Biochemist: An aspartate on one of the target's helices takes two hydrogen bonds from our nanobody's CDR1. The target is a probable cytidine deaminase from Dictyostelium discoideum: MNQEELEKCIDAAQNSQQYAHCPYSHFRIGAALLTSCGKIFTGVNVENSSYGLTICAERTAYTKAVSEGYKSFKGIVVASDLKDRFITPCGACRQFGVEFGDFEVVCVKPDRSTFKSSTHKLLPGLFSQEDLIAKAEQDERECKAQN

The starting nanobody is: QVQLQESGGGLVQPGSSLRLSCAASGFTLGDYNMHWVRQAPGKGPEWVSIINANSDITNYATSVKGRFSISRDNPSKTLYLQMNSLRPEDSAVYYCARWDPVPSESGEHDEVKDYRGQGTQVTVSS

The two are predicted to dock like this:
Amino acid sequence: MNQEELEKCIDAAQNSQQYAHCPYSHFRIGAALLTSCGKIFTGVNVENSSYGLTICAERTAYTKAVSEGYKSFKGIVVASDLKDRFITPCGACRQFGVEFGDFEVVCVKPDRSTFKSSTHKLLPGLFSQEDLIAKAEQDERECKAQN
Amino acid sequence: QVQLQESGGGLVQPGSSLRLSCAASGFTLGDYNMHWVRQAPGKGPEWVSIINANSDITNYATSVKGRFSISRDNPSKTLYLQMNSLRPEDSAVYYCARWDPVPSESGEHDEVKDYRGQGTQVTVSS
């Protein structure tokens, strides 16, 4: 994503958080999925008392986009209410997203600071333990960068 | 109707300062994040700066950080961009923008509305 696209997606993801259904965790998660043609699909977490029926914000956005015929993506932005750390996609959302290829994943705090990764980098299937440690250290450095 | 109108551009020498203004109407300026974007001839748009609704978060593109300052005056419905230490590469048409994630009127998918004005030309020539 270029910077204008990223800022549009951050606005969309953070605005969507108010619509989350999260009576159990109280975590409002918003997502903004950018298609290759420039459309933005938002999603929020929809929790269920039966824990396995909960759907995360990212999968809400993916399913909306695919239901409209969009399967090619430039990136996804994930916004949370946590001020002191980044929330990254869960394992199910990582696997779900990689179905559509390798594209940018940006996690954002309420202050708009970002942690940037990708769908491929978030699935450590072939990486050694040393590769996983190096990736975590790189991700921390990227969280300190500002645009 | 949401309307934005930029002003304050001009022809200046390198090292000069300019203050751009953006007059907003048809909405309460303080309820929205506001952005500045610029576009040089033959180039794609470049994001410049944000101020959030509460005015407690600002951020800048790396190319302008430390030289540009975004602010607003909500009672006068005016957004500002103070540009200091101008360089030839800052030459562009500057737009203020409001980006809303509103549903399509068809209701079939989300759509970001992109409100911006006509732009104001800034030319920095040696």
């Amino acid at each position: 994503m270029n910077q204008e696209e990223l800022e549009k997606c951050i606005d969309a993801a953070q605005n969507s958080q108010q619509y989350a259904h999260c009576p159990y965790s109280h975590f409002r998660i918003g997502a903004a999925l950018l298609t290759s043609c420039g459309k933005i699909f938002t999603g929020v977490n929809v929790e269920n008392s039966s824990y396995g029926l909960t759907i995360c914000a990212e999968r809400t956005a993916y399913t909306k986009a695919v239901s409209e015929g969009y399967k090619s993506f430039k990136g996804i932005v994930v916004a949370s209410d946590l001020k002191d750390r980044f929330i990254t996609p869960c394992g199910a959302c990582r696997q779900f997203g990689v179905e559509f290829g390798d594209f940018e994943v940006v996690c954002v705090k309420p202050d708009r600071s970002t942690f940037k990764s990708s769908t491929h980098k978030l699935l450590p299937g072939l990486f050694s333990q040393e590769d996983l440690i190096a990736k975590a250290e790189q991700d921390e450095r990227e969280c300190k960068a500002q645009n | 109707q949401v309307q934005l109108q930029e002003s304050g551009g001009g022809l200046v020498q390198p090292g000069s300062s300019l203050r751009l203004s953006c007059a907003a109407s048809g909405f309460t300026l303080g309820d929205y994040n506001m952005h500045w974007v610029r576009q040089a001839p033959g180039k794609g748009p470049e994001w410049v700066s944000i101020i959030n609704a509460n005015s407690d978060i600002t951020n800048y593109a790396t190319s302008v950080k430390g030289r540009f300052s975004i602010s607003r005056d909500n009672p006068s419905k005016t957004l500002y961009l103070q540009m200091n230490s101008l360089r030839p590469e800052d030459s562009a048409v500057y737009y203020c923008a409001r980006w809303d994630p509103v549903p399509s009127e068809s209701g079939e998918h989300d759509e970001v509305k992109d409100y911006r004005g006509q732009g104001t030309q800034v030319t920095v020539s040696s």

Structural biologist: That is the target's D11. Every swap is in the binder, numbered sequentially rather than by an antibody scheme. All structures and outcomes here are computed, not measured, and real binding may differ.

Biochemist: True or false: I to T at position 57 weakens binding relative to the start.

Structural biologist: True, as predicted. I57 in CDR2 rests against the target's D111. With the smaller, more polar threonine, the binder cannot be placed reliably.

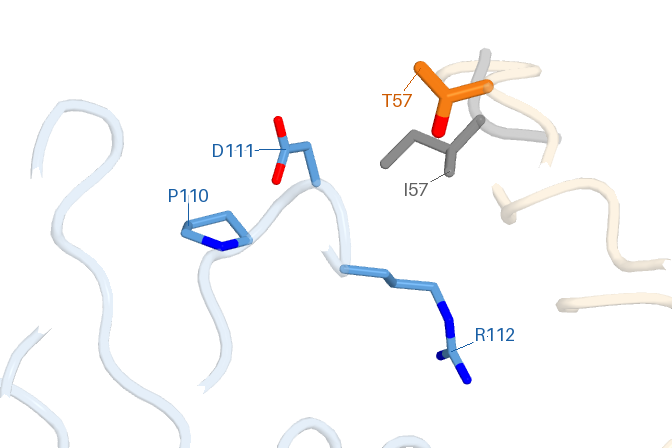
I to T at position 57, old side chain gray and new orange, with target P110, D111 and R112 in blue. Only one of the repeated predictions is pictured each time, with dashes for its possible hydrogen bonds; a bond that most other predictions lack is treated as absent in the text.

Biochemist: Should I expect E to S at position 108, with V to I at position 112, to change binding?

Structural biologist: Yes, for the better, the model says. In CDR3, serine touches the target's E68 without glutamate's like charge, while the longer isoleucine keeps target I40 and adds K8. Binder I57 also gains target R112, and V37 loses target E4. Either swap could be responsible, and both enter the running best.

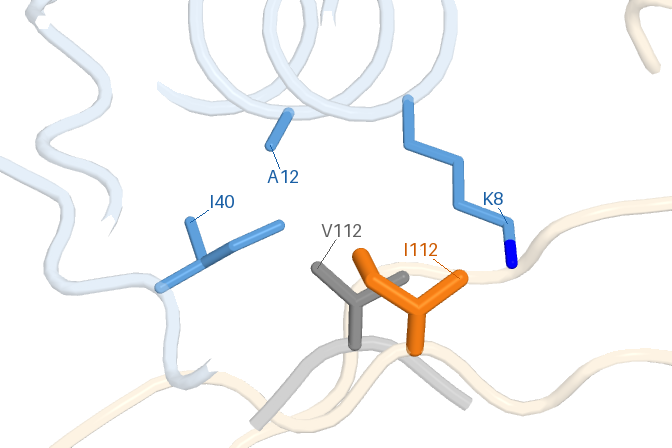
V to I at position 112, with target K8, A12 and I40.

Biochemist: Would it bind better or worse after D to N at position 110?

Structural biologist: Far worse, in the prediction. D110 hydrogen-bonds to the target's T42 and pairs backbones with its I40. Asparagine is similar in shape, yet no dependable pose emerges. The contacts don't explain why.

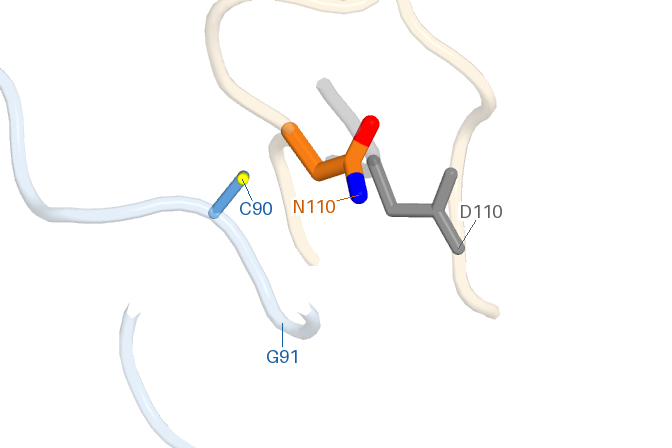
D to N at position 110, the old binder overlaid on the new pose, with target C90 and G91.

Biochemist: Any binding penalty from I to K at position 57?

Structural biologist: Yes, a predicted penalty. Lysine keeps the target's D111 but trades R112 for N147. Neighbouring binder residues gain contacts, including hydrogen bonds to target Q146 and N147, but these apparently cannot replace isoleucine's nonpolar fit.

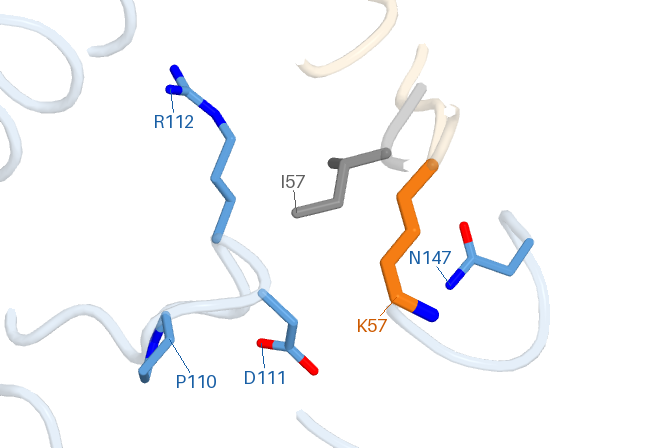
I to K at position 57, with target P110, D111, R112 and N147.

Biochemist: Does H to V at position 109 favour binding or disfavour it?

Structural biologist: Disfavours it, as modelled. H109 lies against the target's K39 and F41, whereas valine meets F41 and E68. Binder E111 gains a salt bridge to K39, and I57 loses target R112. Histidine's flat ring may fit this patch better.

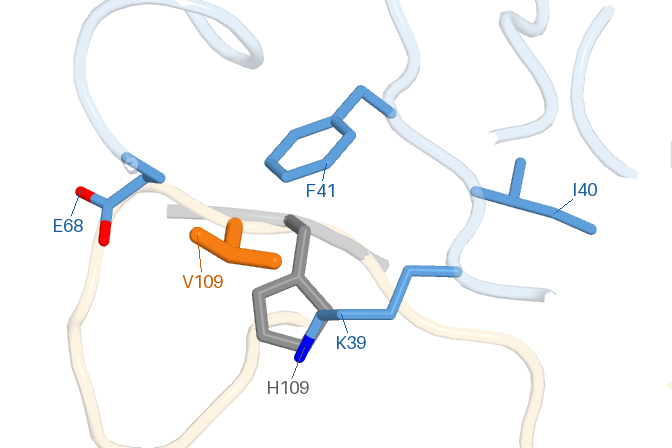
H to V at position 109, with target K39, I40, F41 and E68.

Biochemist: True or false: H to Y at position 35, with I to W at position 112, loosens binding.

Structural biologist: True, and the predicted loss is large. H35 hydrogen-bonds to the target's D11, and I112 sits against its K8 and I40. The variant has no trustworthy placement, and either bulkier ring might crowd the interface.

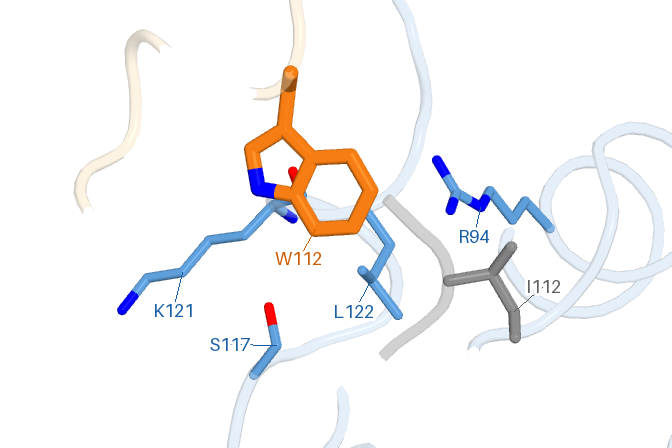
I to W at position 112, the old binder overlaid on the new pose, with target R94, S117, K121 and L122.

Biochemist: Should W to Y at position 99 leave binding intact, or change it?

Structural biologist: Expect a change for the worse. Tryptophan spans the target's E4, E7 and K8. Tyrosine hydrogen-bonds to E4 and keeps K8 but loses E7, while packing on target A12 and T42 lapses elsewhere. The broader ring probably covers this helix better.

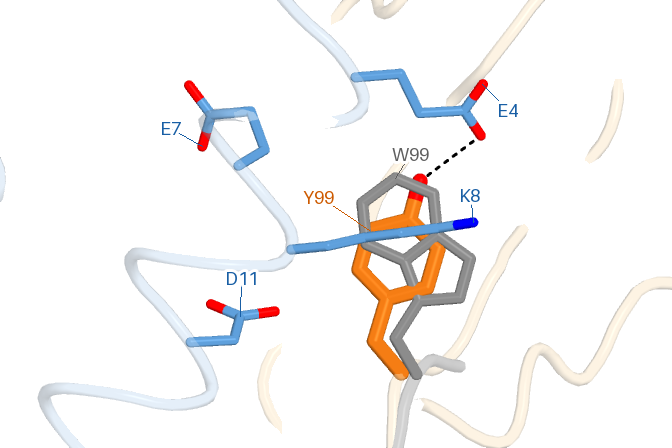
W to Y at position 99, with target E4, E7, K8 and D11.

Biochemist: Better or worse after S to R at position 108?

Structural biologist: Neither; predicted binding is similar. Arginine keeps the contact with target E68 and adds a salt bridge, perhaps offset by the cost of desolvating and ordering a long, charged side chain. Serine stays.

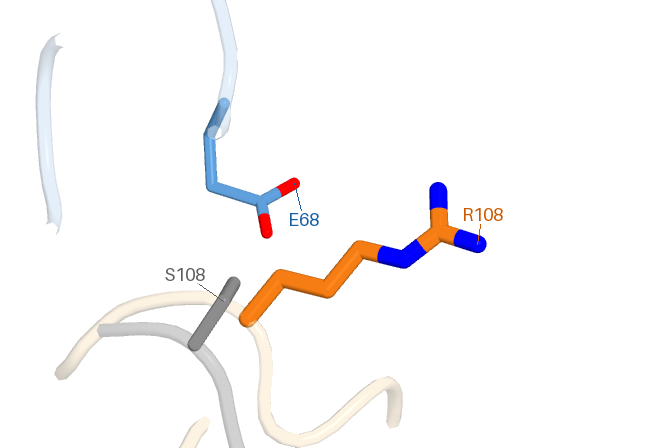
S to R at position 108, with target E68.

Biochemist: Any penalty from N to H at position 33?

Structural biologist: Yes, a heavy one in the model. N33 hydrogen-bonds to the target's D11, and with histidine the binder's placement becomes uncertain. Histidine can donate a hydrogen bond too, so size or geometry may be the trouble.

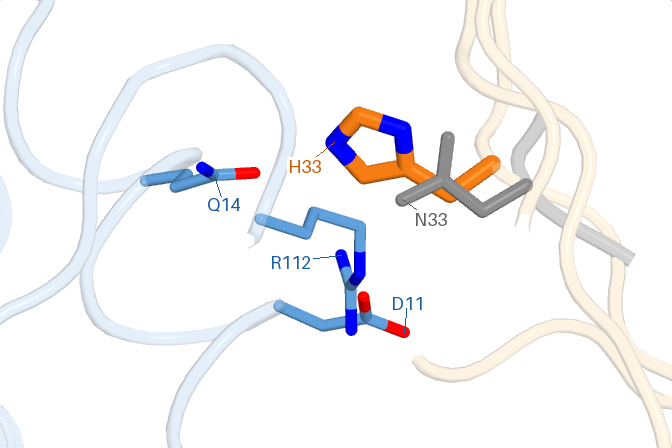
N to H at position 33, with target D11, Q14 and R112.

Biochemist: Does P to V at position 101 favour binding or disfavour it?

Structural biologist: Favours it, by the prediction. Valine keeps proline's contacts with the target's A12 and N15 and also reaches D11, so its branched side chain seems to fit the helix more closely. It joins the running best.

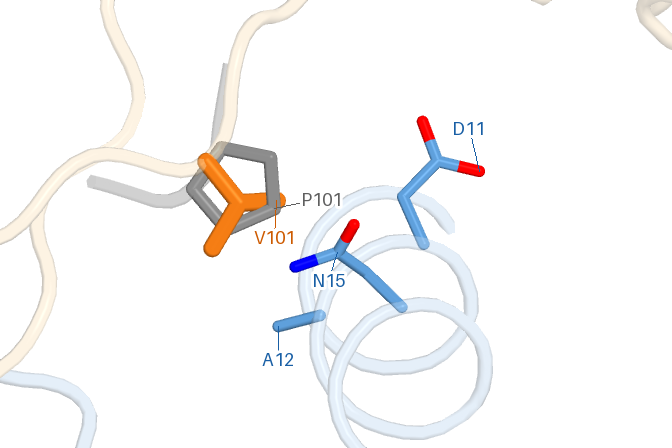
P to V at position 101, with target D11, A12 and N15.

Biochemist: True or false: the variant with D to W at position 110 binds less tightly than the running best.

Structural biologist: True, as computed. Tryptophan retains hydrogen bonds to the target's I40 and T42 and adds contact with Y19. Nothing there explains the loss, though its bulk might strain the loop.

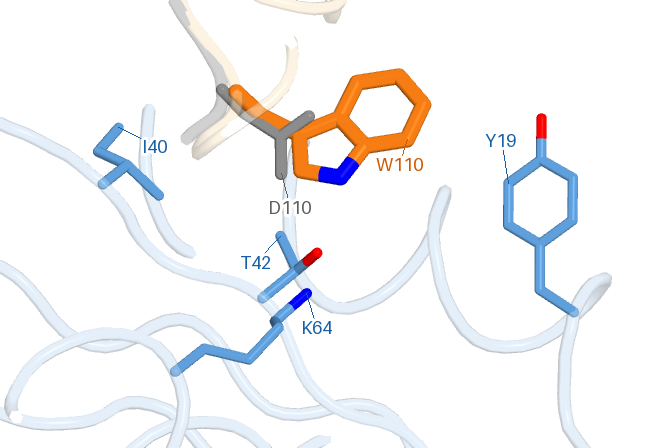
D to W at position 110, with target Y19, I40, T42 and K64.

Biochemist: Should I expect I to T at position 57, with H to Y at position 109, to leave binding intact?

Structural biologist: No, expect it to weaken. Threonine lets go of the target's D111 and R112, while tyrosine keeps its K39 and F41 and adds a hydrogen bond to K39. Threonine also hurts alone, making it the likelier cause, but tyrosine's effect isn't isolated.

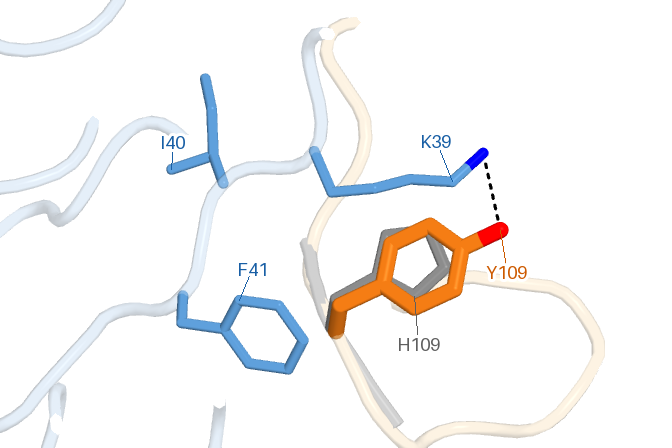
H to Y at position 109, with target K39, I40 and F41.

Biochemist: Better or worse after I to K at position 57 plus S to F at position 108?

Structural biologist: Far worse, the model suggests. Lysine loses the target's D111 and R112 and finds no lasting partner, while phenylalanine touches target E68 as serine does. Lysine is unfavourable alone, but phenylalanine may contribute.

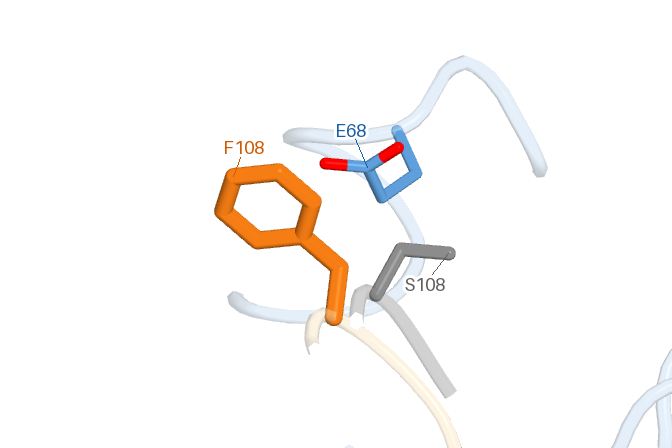
S to F at position 108, with target E68.

Biochemist: Any penalty from I to V at position 112?

Structural biologist: None predicted, and no bonus either. Valine keeps the target's K8 but loses I40, and binder I57 slips off target R112. This hints that the earlier paired gain owes more to removing the binder's E108. Isoleucine stays.

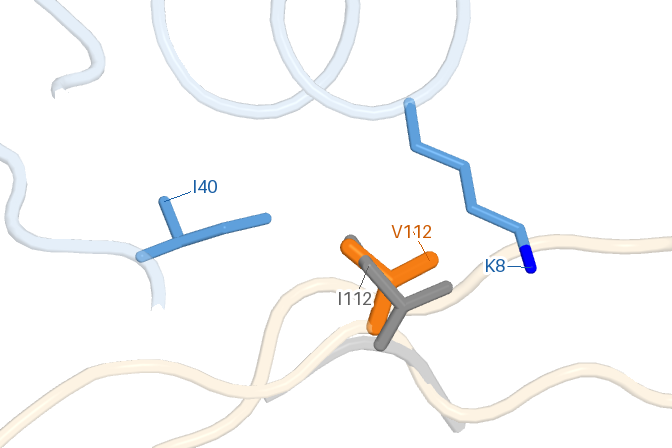
I to V at position 112, with target K8 and I40.

Biochemist: Does D to V at position 110 favour binding or disfavour it?

Structural biologist: Favours it, as modelled. Valine gives up the hydrogen bond to target T42, keeps the backbone pairing with I40, and nestles against both. Compact nonpolar packing seems worth more here than that polar bond. The running best takes this swap.

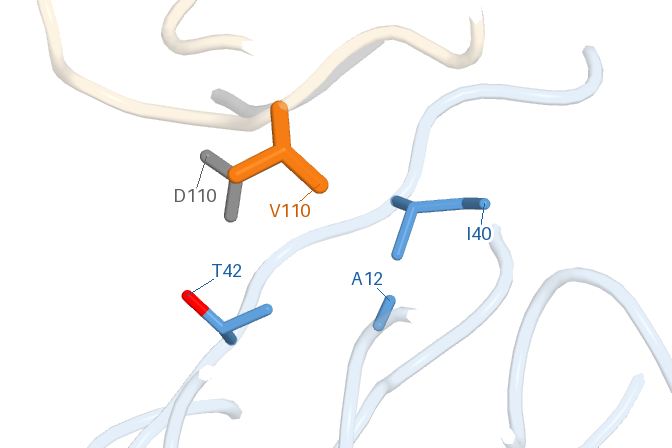
D to V at position 110, with target A12, I40 and T42.

Biochemist: True or false: I to E at position 50 weakens binding.

Structural biologist: True, in the prediction. Glutamate keeps isoleucine's contact with target R112 and adds a salt bridge, and binder N59 gains a hydrogen bond to target D111's backbone. But binder N33 loses its bond to D11, and binder R116 nears the target's like-charged K8. Those costs may outweigh the gains.

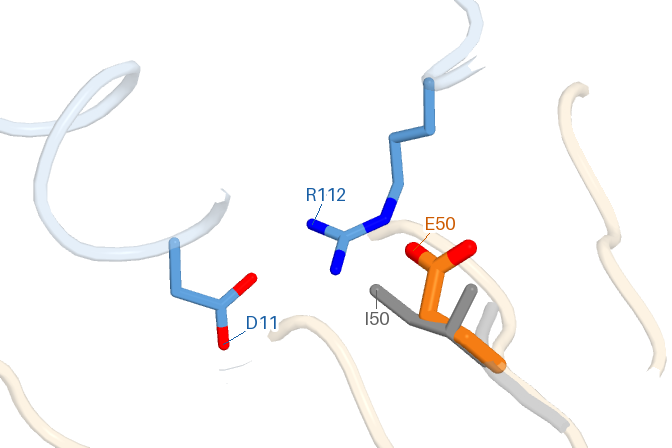
I to E at position 50, with target D11 and R112.

Biochemist: Should V to M at position 101, with H to F at position 109, leave binding intact or change it?

Structural biologist: Expect a change for the worse. Methionine holds the target's D11 and A12 but loses N15. Phenylalanine keeps target K39 and F41, and binder S108 gains a hydrogen bond to E68. Neither swap can be blamed alone.

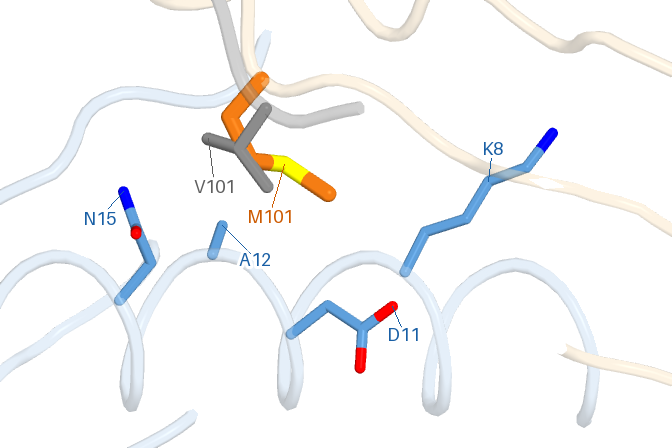
V to M at position 101, with target K8, D11, A12 and N15.

Biochemist: Better or worse after S to P at position 108?

Structural biologist: Neither; computed binding is similar. Proline touches target E68 as serine does, suggesting the hydroxyl is dispensable, while binder R116 comes near target K8. Serine stays.

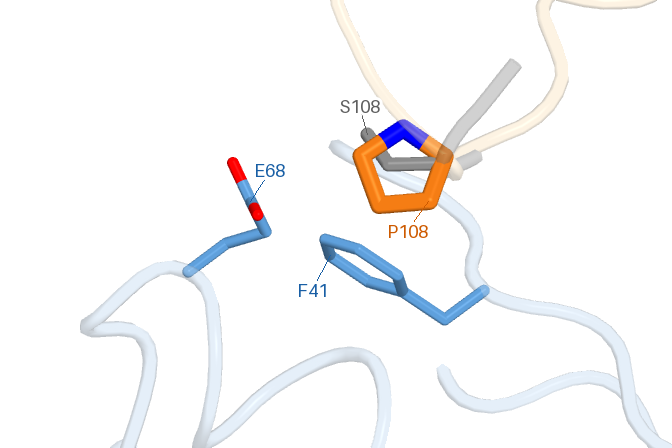
S to P at position 108, with target F41 and E68.

Biochemist: Which design comes out best overall?

Structural biologist: The one with P to V at position 101, E to S at position 108, D to V at position 110 and V to I at position 112. It is predicted to bind far better than the start, with a confidently modelled interface: QVQLQESGGGLVQPGSSLRLSCAASGFTLGDYNMHWVRQAPGKGPEWVSIINANSDITNYATSVKGRFSISRDNPSKTLYLQMNSLRPEDSAVYYCARWDVVPSESGSHVEIKDYRGQGTQVTVSS

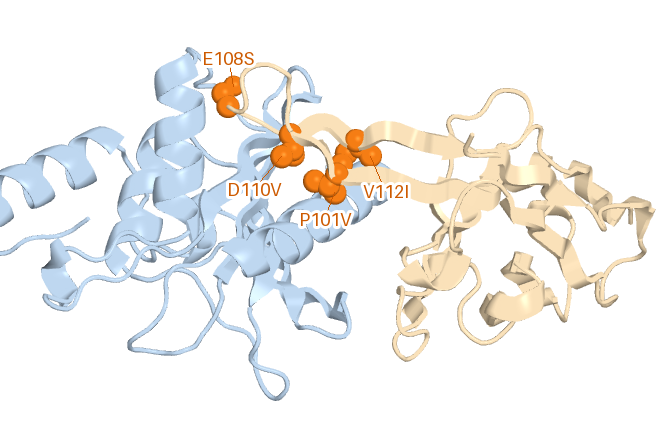
The final complex, target pale blue and binder pale orange, with side chains that differ from the start as orange spheres.

Biochemist: So what does this target want from a binder?

Structural biologist: The predictions favour N33 and H35 hydrogen-bonding to the target's D11, a broad W99 across its E4, E7 and K8, and nonpolar I50 and I57 against its D111 and R112 patch. In CDR3, they favour compact valines at 101 and 110, histidine at 109, and isoleucine or valine at 112. Position 108 accepts serine, arginine or proline, but an acid beside target E68 seems best avoided. So do histidine at 33, glutamate at 50, threonine or lysine at 57, and asparagine or tryptophan at 110. Close fit appears to matter more here than an extra salt bridge.